# Reading substitutions at a nanobody interface

The target is a bacterial polymerase beta nucleotidyltransferase domain-containing protein: MNNAEFGLGEAVIRSVLEVFSAHPEVDEVILYGSRAKGNYKEGSDIDLTMKGKDLNFSLLSTINQQLYDLPIPYTVDLSILSNISNANLVEHIHRVGKVFYSKEAYAKR

The starting binder is a nanobody (VHH): QVQLQESGGGLVQAGGSLRLSCAVSGITISEANAYWYRQAPGKQRELVAIIYRRGFTQYADSAKGRFTISRDNTKNTVYLQMDNLKPEDTAVYYCNAQYSVRRYWGQGTQVTVSS

This is the structural model for those sequences.
Amino acid sequence: MNNAEFGLGEAVIRSVLEVFSAHPEVDEVILYGSRAKGNYKEGSDIDLTMKGKDLNFSLLSTINQQLYDLPIPYTVDLSILSNISNANLVEHIHRVGKVFYSKEAYAKR
Amino acid sequence: QVQLQESGGGLVQAGGSLRLSCAVSGITISEANAYWYRQAPGKQRELVAIIYRRGFTQYADSAKGRFTISRDNTKNTVYLQMDNLKPEDTAVYYCNAQYSVRRYWGQGTQVTVSS
Repeated sequence: MNNAEFGLGEAVIRSVLEVFSAHPEVDEVILYGSRAKGNYKEGSDIDLTMKGKDLNFSLLSTINQQLYDLPIPYTVDLSILSNISNANLVEHIHRVGKVFYSKEAYAKR
Repeated sequence: QVQLQESGGGLVQAGGSLRLSCAVSGITISEANAYWYRQAPGKQRELVAIIYRRGFTQYADSAKGRFTISRDNTKNTVYLQMDNLKPEDTAVYYCNAQYSVRRYWGQGTQVTVSS
């Protein structure tokens, strides 16, 4: 059960989801990296990338600050998927990425 | 103690170039995400460029095609190469590193672009 939650406690996940839910420009957030693959270590980063129509660097900076301000013991790496030009990284995200946040799914809970 | 010290700012004519350096001590920059921010007088501080510990980069629209963030892990230093500078780039530029659960800021370096 806890492995399906990427090795993160429920309170950590809820805190991070609440940040994204305040920003309607964010349609989805994809988790990738070791936590998506299941080979994370206890202190591994949370690697996230955002999908959305009107995402920009100002919004990225705002959300990044809000995640930093959370009282959680993890570093969150946050990017905008459409701005990633490294083809190998994009392929990795498509292959192993897991939906971490969906605006539509979050609204139903 | 962690220190980030920016250098390389100054006065340059429009169309010119500058290379900013951020010398980092107290943490290993290859294990951090590094950021360049800027703040023009009377404006909010804005994020300009990121280099992630994984090595990929992202840029604000205002910087794309003109600015390049990079790092030299052997010198523990982050760079911002700024080409084709415009008066609108005039600002104090700040280096920031996110290492573990903490963020560290430099004191900033002034870039002034004259027409």

The site spans the target's strand from T75 to I80, helical residues such as F57, N64 and Y68, and nearby loops. An acidic patch is formed by its D45, D47 and D77. Numbering is sequential along each chain and follows no antibody scheme.

Every structure and effect here comes from a computed model of the interface, not from measurement. Each trial alters the running best, initially the starting binder, and is compared with it. Substitutions are always in the binder.

## Trial 1

Q: Would V101L be worth keeping for binding purposes?

A: Yes, predicted binding improves. In CDR3, both valine and leucine rest against target P73 and Y74, and the longer leucine may fit that hydrophobic loop more snugly. Elsewhere, binder Y35 loses its hydrogen bond to target N64. V101L joins the running best.

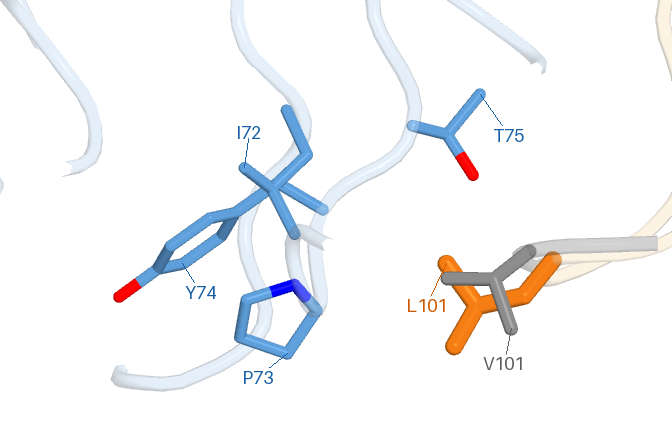
V101L beside target I72, P73, Y74 and T75, with the old side chain gray, the new one orange and target residues blue. Dashes in these pictures mark polar contacts in a single prediction; the discussion ignores those that don't recur across predictions.

## Trial 2

Q: I need a binder at least as good as the running best. Does Y59D+S100T+L101P clear that bar?

A: No, it is predicted to fall far short. In CDR3, proline gives up leucine's packing on target P73 and Y74 and only grazes Y68, while T100, like serine, hydrogen-bonds to target T75. CDR2 position 59 stays peripheral. The lost packing is a plausible cause, but this trial cannot separate the substitutions.

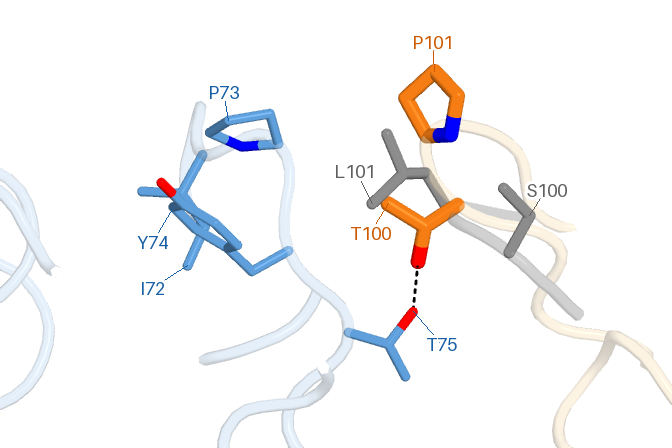
L101P and S100T near target I72, P73, Y74 and T75.

## Trial 3

Q: What does I50V+F56L+Y59K do to affinity for the target?

A: It lowers predicted affinity. All three lie in CDR2. The shorter V50 no longer reaches target F57, L56 keeps target I84 and L89 but loses S79, and K59 remains marginal. Binder R103 also loses a backbone hydrogen bond to target Y68. Thinner packing may be responsible, though no single substitution can be blamed.

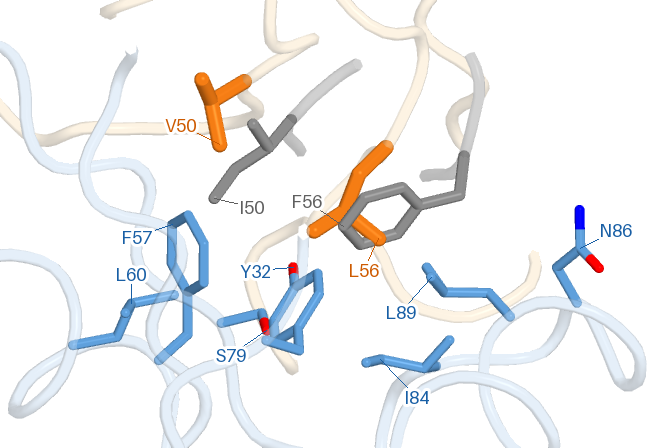
F56L and I50V with target residues including F57, S79, I84 and L89.

## Trial 4

Q: Does R103Y make the binder–target association less stable?

A: Yes, the modelled association becomes less stable. CDR3's R103 lies against target Y68 and makes a backbone hydrogen bond with it. Tyrosine keeps the packing without the bond, suggesting that the long, flexible arginine allows a better local geometry.

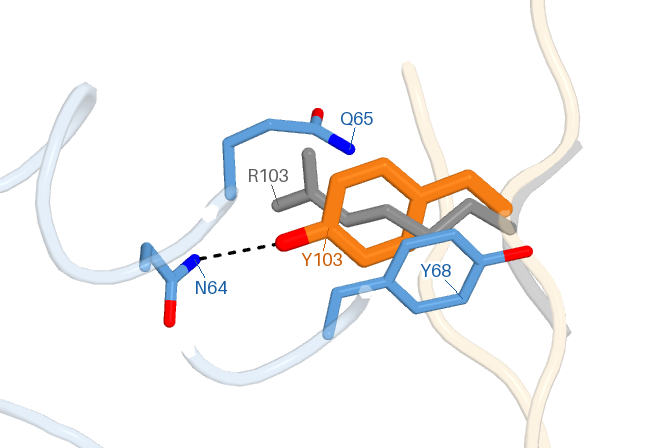
R103Y beside target N64, Q65 and Y68.

## Trial 5

Q: Does L101P alone weaken or strengthen binding?

A: It greatly weakens predicted binding. Packing on target P73 and Y74 disappears again, and gains elsewhere, including a salt bridge from binder R53 to target D47, do not compensate. Proline is short and restricts the backbone, which probably keeps CDR3 from settling against this loop. This substitution could by itself account for trial 2.

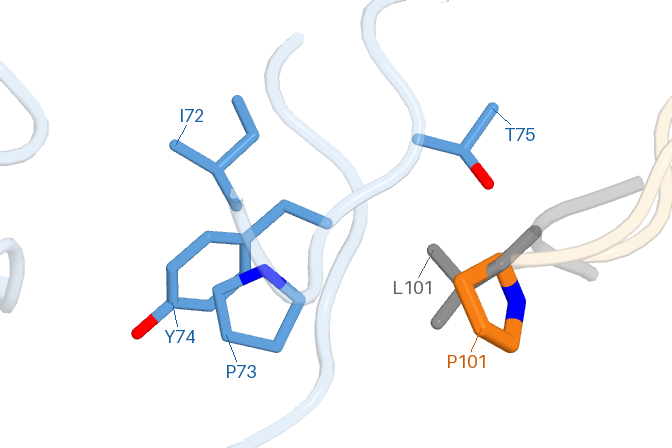
L101P near target I72, P73, Y74 and T75.

## Trial 6

Q: In which direction does Q98W shift affinity?

A: Neither; predicted affinity is about the same. CDR3's Q98 packs against target T75, and tryptophan extends that contact to target L67 and Y68. Covering more surface brings no evident benefit, so Q98 stays for now.

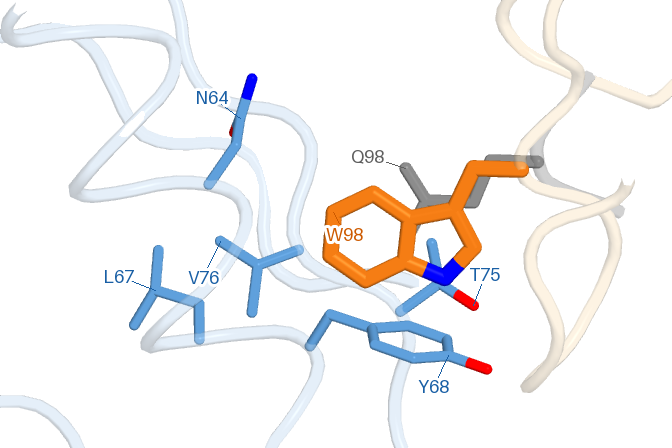
Q98W among target N64, L67, Y68, T75 and V76.

## Trial 7

Q: If S100T were adopted, would it be worth keeping?

A: Not especially; predicted binding barely changes. Both residues make a backbone hydrogen bond with target T75, which threonine's extra methyl group apparently neither helps nor hinders. The running best keeps serine.

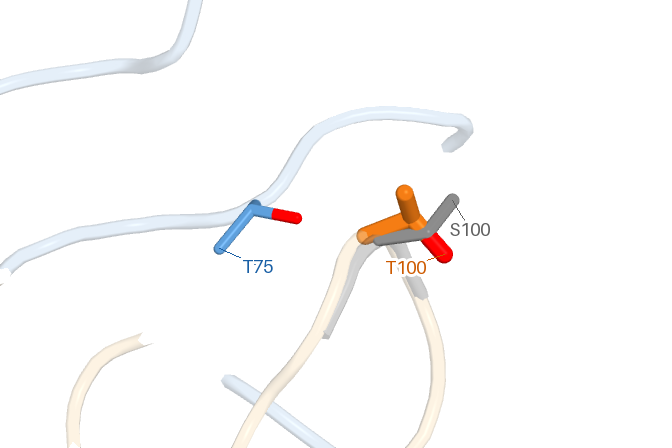
S100T next to target T75.

## Trial 8

Q: Is the F56Q variant at least as good as the running best?

A: No, its predicted binding is far weaker. In CDR2, F56 lies across target S79, I84 and L89, whereas glutamine retains only L89. A polar, flexible side chain seems a poor replacement for a broad ring on this largely hydrophobic patch.

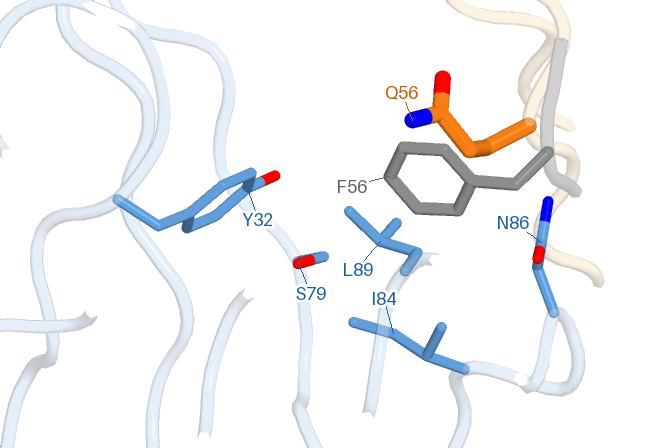
F56Q with target Y32, S79, I84, N86 and L89.

## Trial 9

Q: What does Q98L do to affinity?

A: It raises predicted affinity. Leucine keeps glutamine's contact with target T75 and adds target Y68, while binder L101 now packs against T75 too. Tryptophan also reached Y68 without a gain, so the advantage probably lies in the fit of a medium-sized hydrophobic side chain. Q98L joins V101L in the running best.

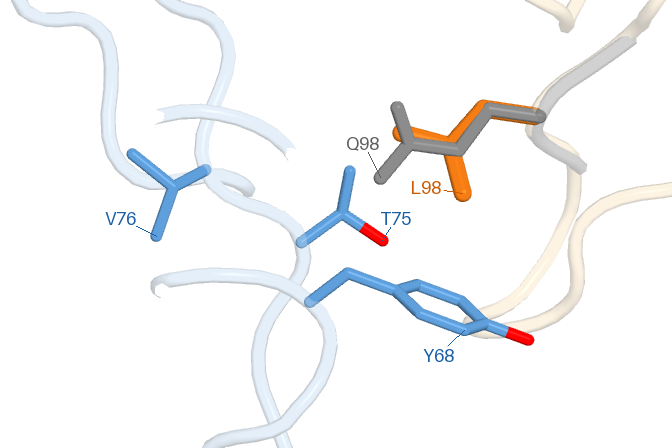
Q98L beside target Y68, T75 and V76.

## Trial 10

Q: Does Y52R make the association less stable?

A: Yes, it is predicted to be far less stable. CDR2's Y52 packs against target L78 and S79 and hydrogen-bonds to the backbone of L78. With arginine, the model cannot place the binder reliably, so new contacts cannot be read. Despite the acidic patch nearby, this position appears to suit tyrosine's ring and hydroxyl better than a positive charge.

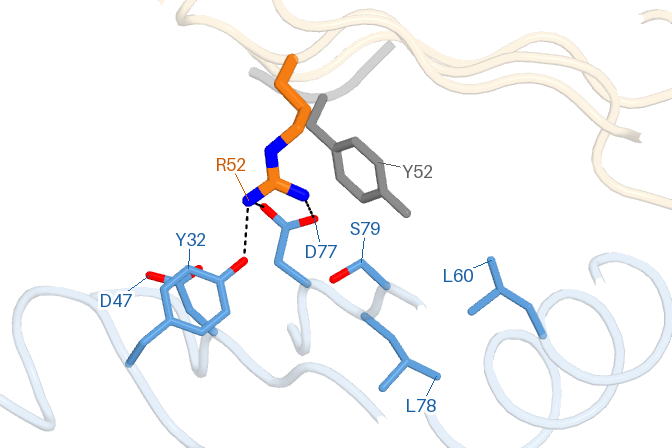
Y52R with target residues including D47, D77, L78 and S79.

## Trial 11

Q: Does Q58M weaken or strengthen binding?

A: It sharply weakens predicted binding. CDR2's Q58 lies against target F57, S79 and N83 and hydrogen-bonds to the backbone of target I80. Methionine keeps that packing and adds L60 and I80, but the bond is gone. Binder Y52 also loses target S79, and binder R54 loses target Y32. The glutamine's hydrogen bond may hold CDR2 in register in a way extra packing cannot.

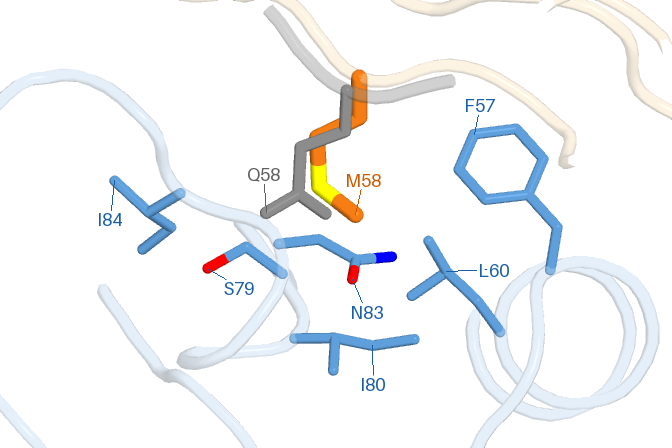
Q58M among target F57, L60, S79, I80, N83 and I84.

## Trial 12

Q: Predict the direction in which I50P+Y52G+F56P shifts affinity.

A: Downward; expected affinity drops steeply, and no reliable bound arrangement emerges. These substitutions remove the CDR2 side chains that cover target F57, L78, S79, I84 and L89. Prolines and a glycine could also distort the hairpin, but the individual effects cannot be separated.

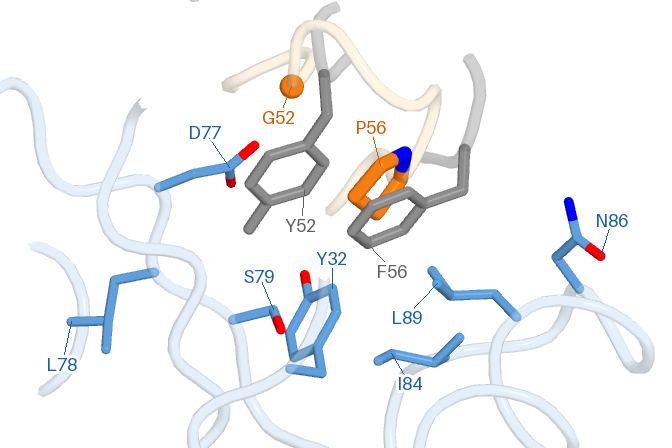
F56P and Y52G with target residues including L78, S79, I84 and L89.

## Trial 13

Q: Would Y35F be worth keeping for binding purposes?

A: No, predicted binding declines greatly. At this CDR1 position, both tyrosine and phenylalanine only brush target N64; the starting hydrogen bond was already lost in trial 1. Binder R54 loses its packing on target Y32, but the contacts do not explain so large an effect from removing a hydroxyl.

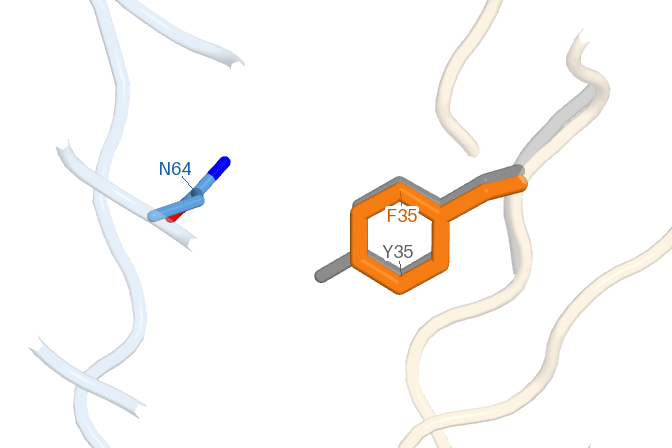
Y35F near target N64.

## Trial 14

Q: I need to match or beat the running best. Does R102F clear that bar?

A: Yes, it is predicted to roughly match it. This CDR3 position hardly meets target Y68 with either side chain, which may be why such different chemistry is tolerated. Neighbouring binder L101 trades packing on target T75 for a backbone hydrogen bond. The running best is unchanged.

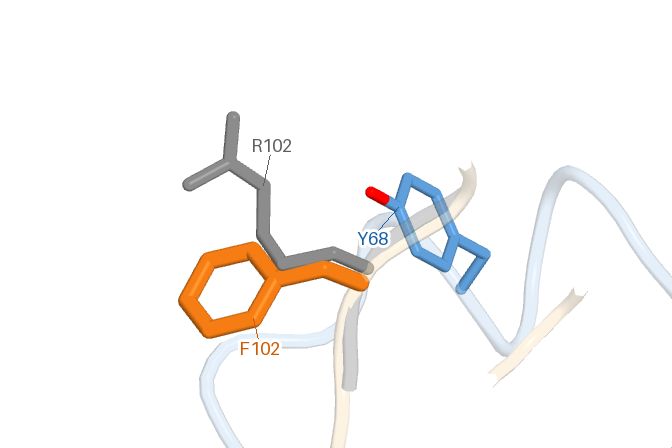
R102F near target Y68.

## Trial 15

Q: What does F56I do to affinity?

A: It lowers predicted affinity. Isoleucine keeps target L89 and reaches Y32, but loses S79 and I84. Nearby contacts rearrange, and binder R53 loses its salt bridge to target D77. The decline is milder than with glutamine, suggesting that hydrophobicity helps here and that the ring's shape matters as well.

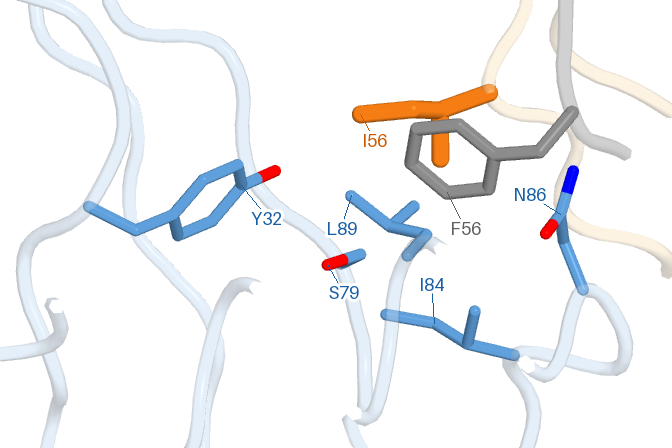
F56I with target Y32, S79, I84, N86 and L89.

## Trial 16

Q: Does Y52F+R54K+L101K make the association less stable?

A: Yes, predicted stability falls. In CDR2, F52 keeps its packing but lacks the hydroxyl that bonded to target L78, and K54 keeps the salt bridge to target D47 but leaves Y32. In CDR3, K101 retains target Y74 and trades packing on P73 and T75 for hydrogen bonds involving Y68 and T75. Any of these changes could contribute.

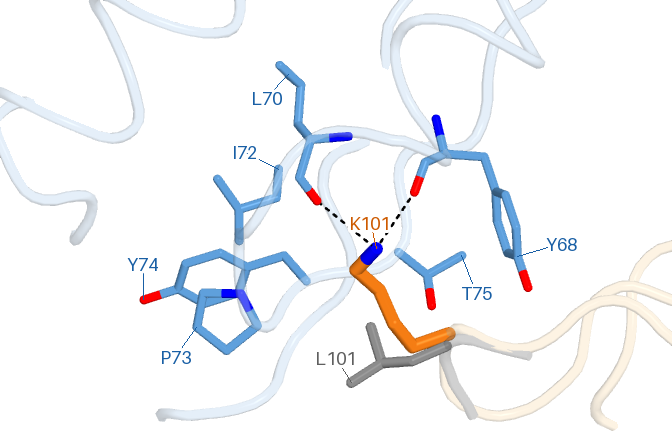
L101K with target residues including Y68, P73, Y74 and T75.

## Trial 17

Q: Does R102K weaken or strengthen binding?

A: Neither; predicted binding holds steady. Lysine, like arginine and phenylalanine, only skims target Y68, consistent with a position at the rim of the interface. The substitution is not carried forward.

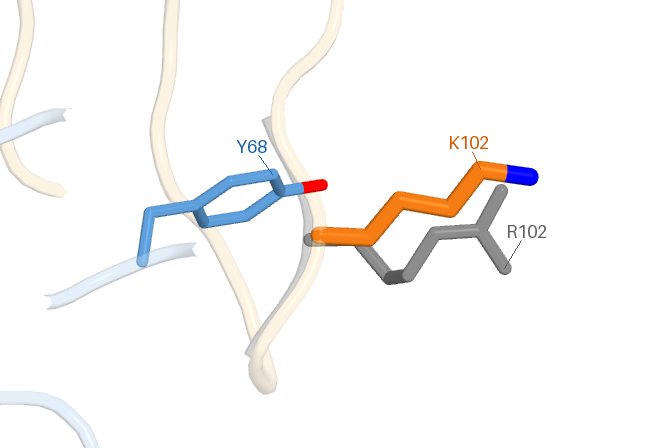
R102K near target Y68.

## Trial 18

Q: In which direction does N33T+Y59F+R102H shift affinity?

A: Upward; predicted affinity rises. In CDR1, T33 preserves asparagine's hydrogen bond to target D77, while F59 and H102 remain on the fringe. Binder Y52 gains packing on target D77, and binder L101 exchanges packing on target T75 for a backbone hydrogen bond. These small shifts do not clearly explain the gain or single out a substitution. All three enter the running best.

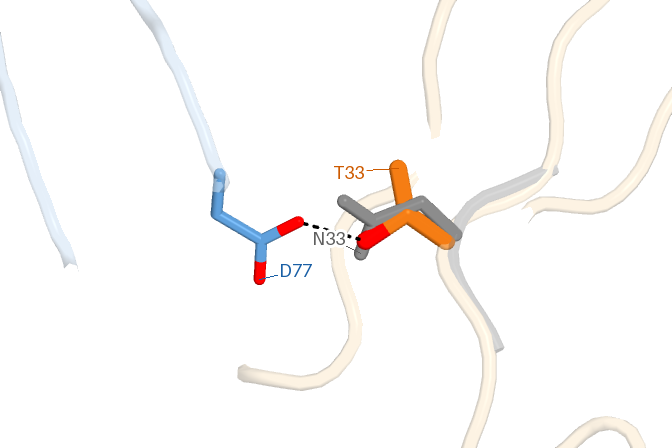
N33T beside target D77.

## The resulting design

The best design overall carries N33T+Y59F+Q98L+V101L+R102H. Its interface is modelled with confidence, and its predicted binding is far better than that of the starting binder.

Its sequence is: QVQLQESGGGLVQAGGSLRLSCAVSGITISEATAYWYRQAPGKQRELVAIIYRRGFTQFADSAKGRFTISRDNTKNTVYLQMDNLKPEDTAVYYCNALYSLHRYWGQGTQVTVSS

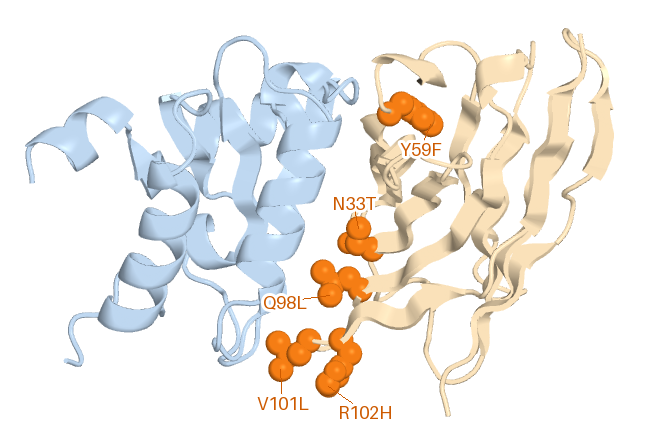
The whole final complex, with the target pale blue, the binder pale orange and side chains that differ from the start as orange spheres.

## What this target wants from a binder

The predictions favor keeping the CDR2 core intact: tyrosine at 52 against target L78 and S79, phenylalanine at 56 over target I84 and L89, and glutamine at 58 bonded to the backbone of target I80. Binder L47, I50 and A60 cover target F57, while R53, R54 and a small hydrogen-bonding residue at 33 meet the acidic patch. None of these supporting positions was tested alone.

In CDR3, the predictions favor leucine at 98 against target Y68 and T75, leucine at 101 against target P73 and Y74, and arginine at 103 beside target Y68. Position 100 accepts serine or threonine, and 102 tolerates varied side chains.

They disfavor proline at 101, arginine at 52, smaller or polar replacements at 56, and removing the hydroxyl of Y35, although that last effect is unexplained. Extra hydrophobic contact is predicted to help only where it fits, and not at the cost of a hydrogen bond like the one at 58.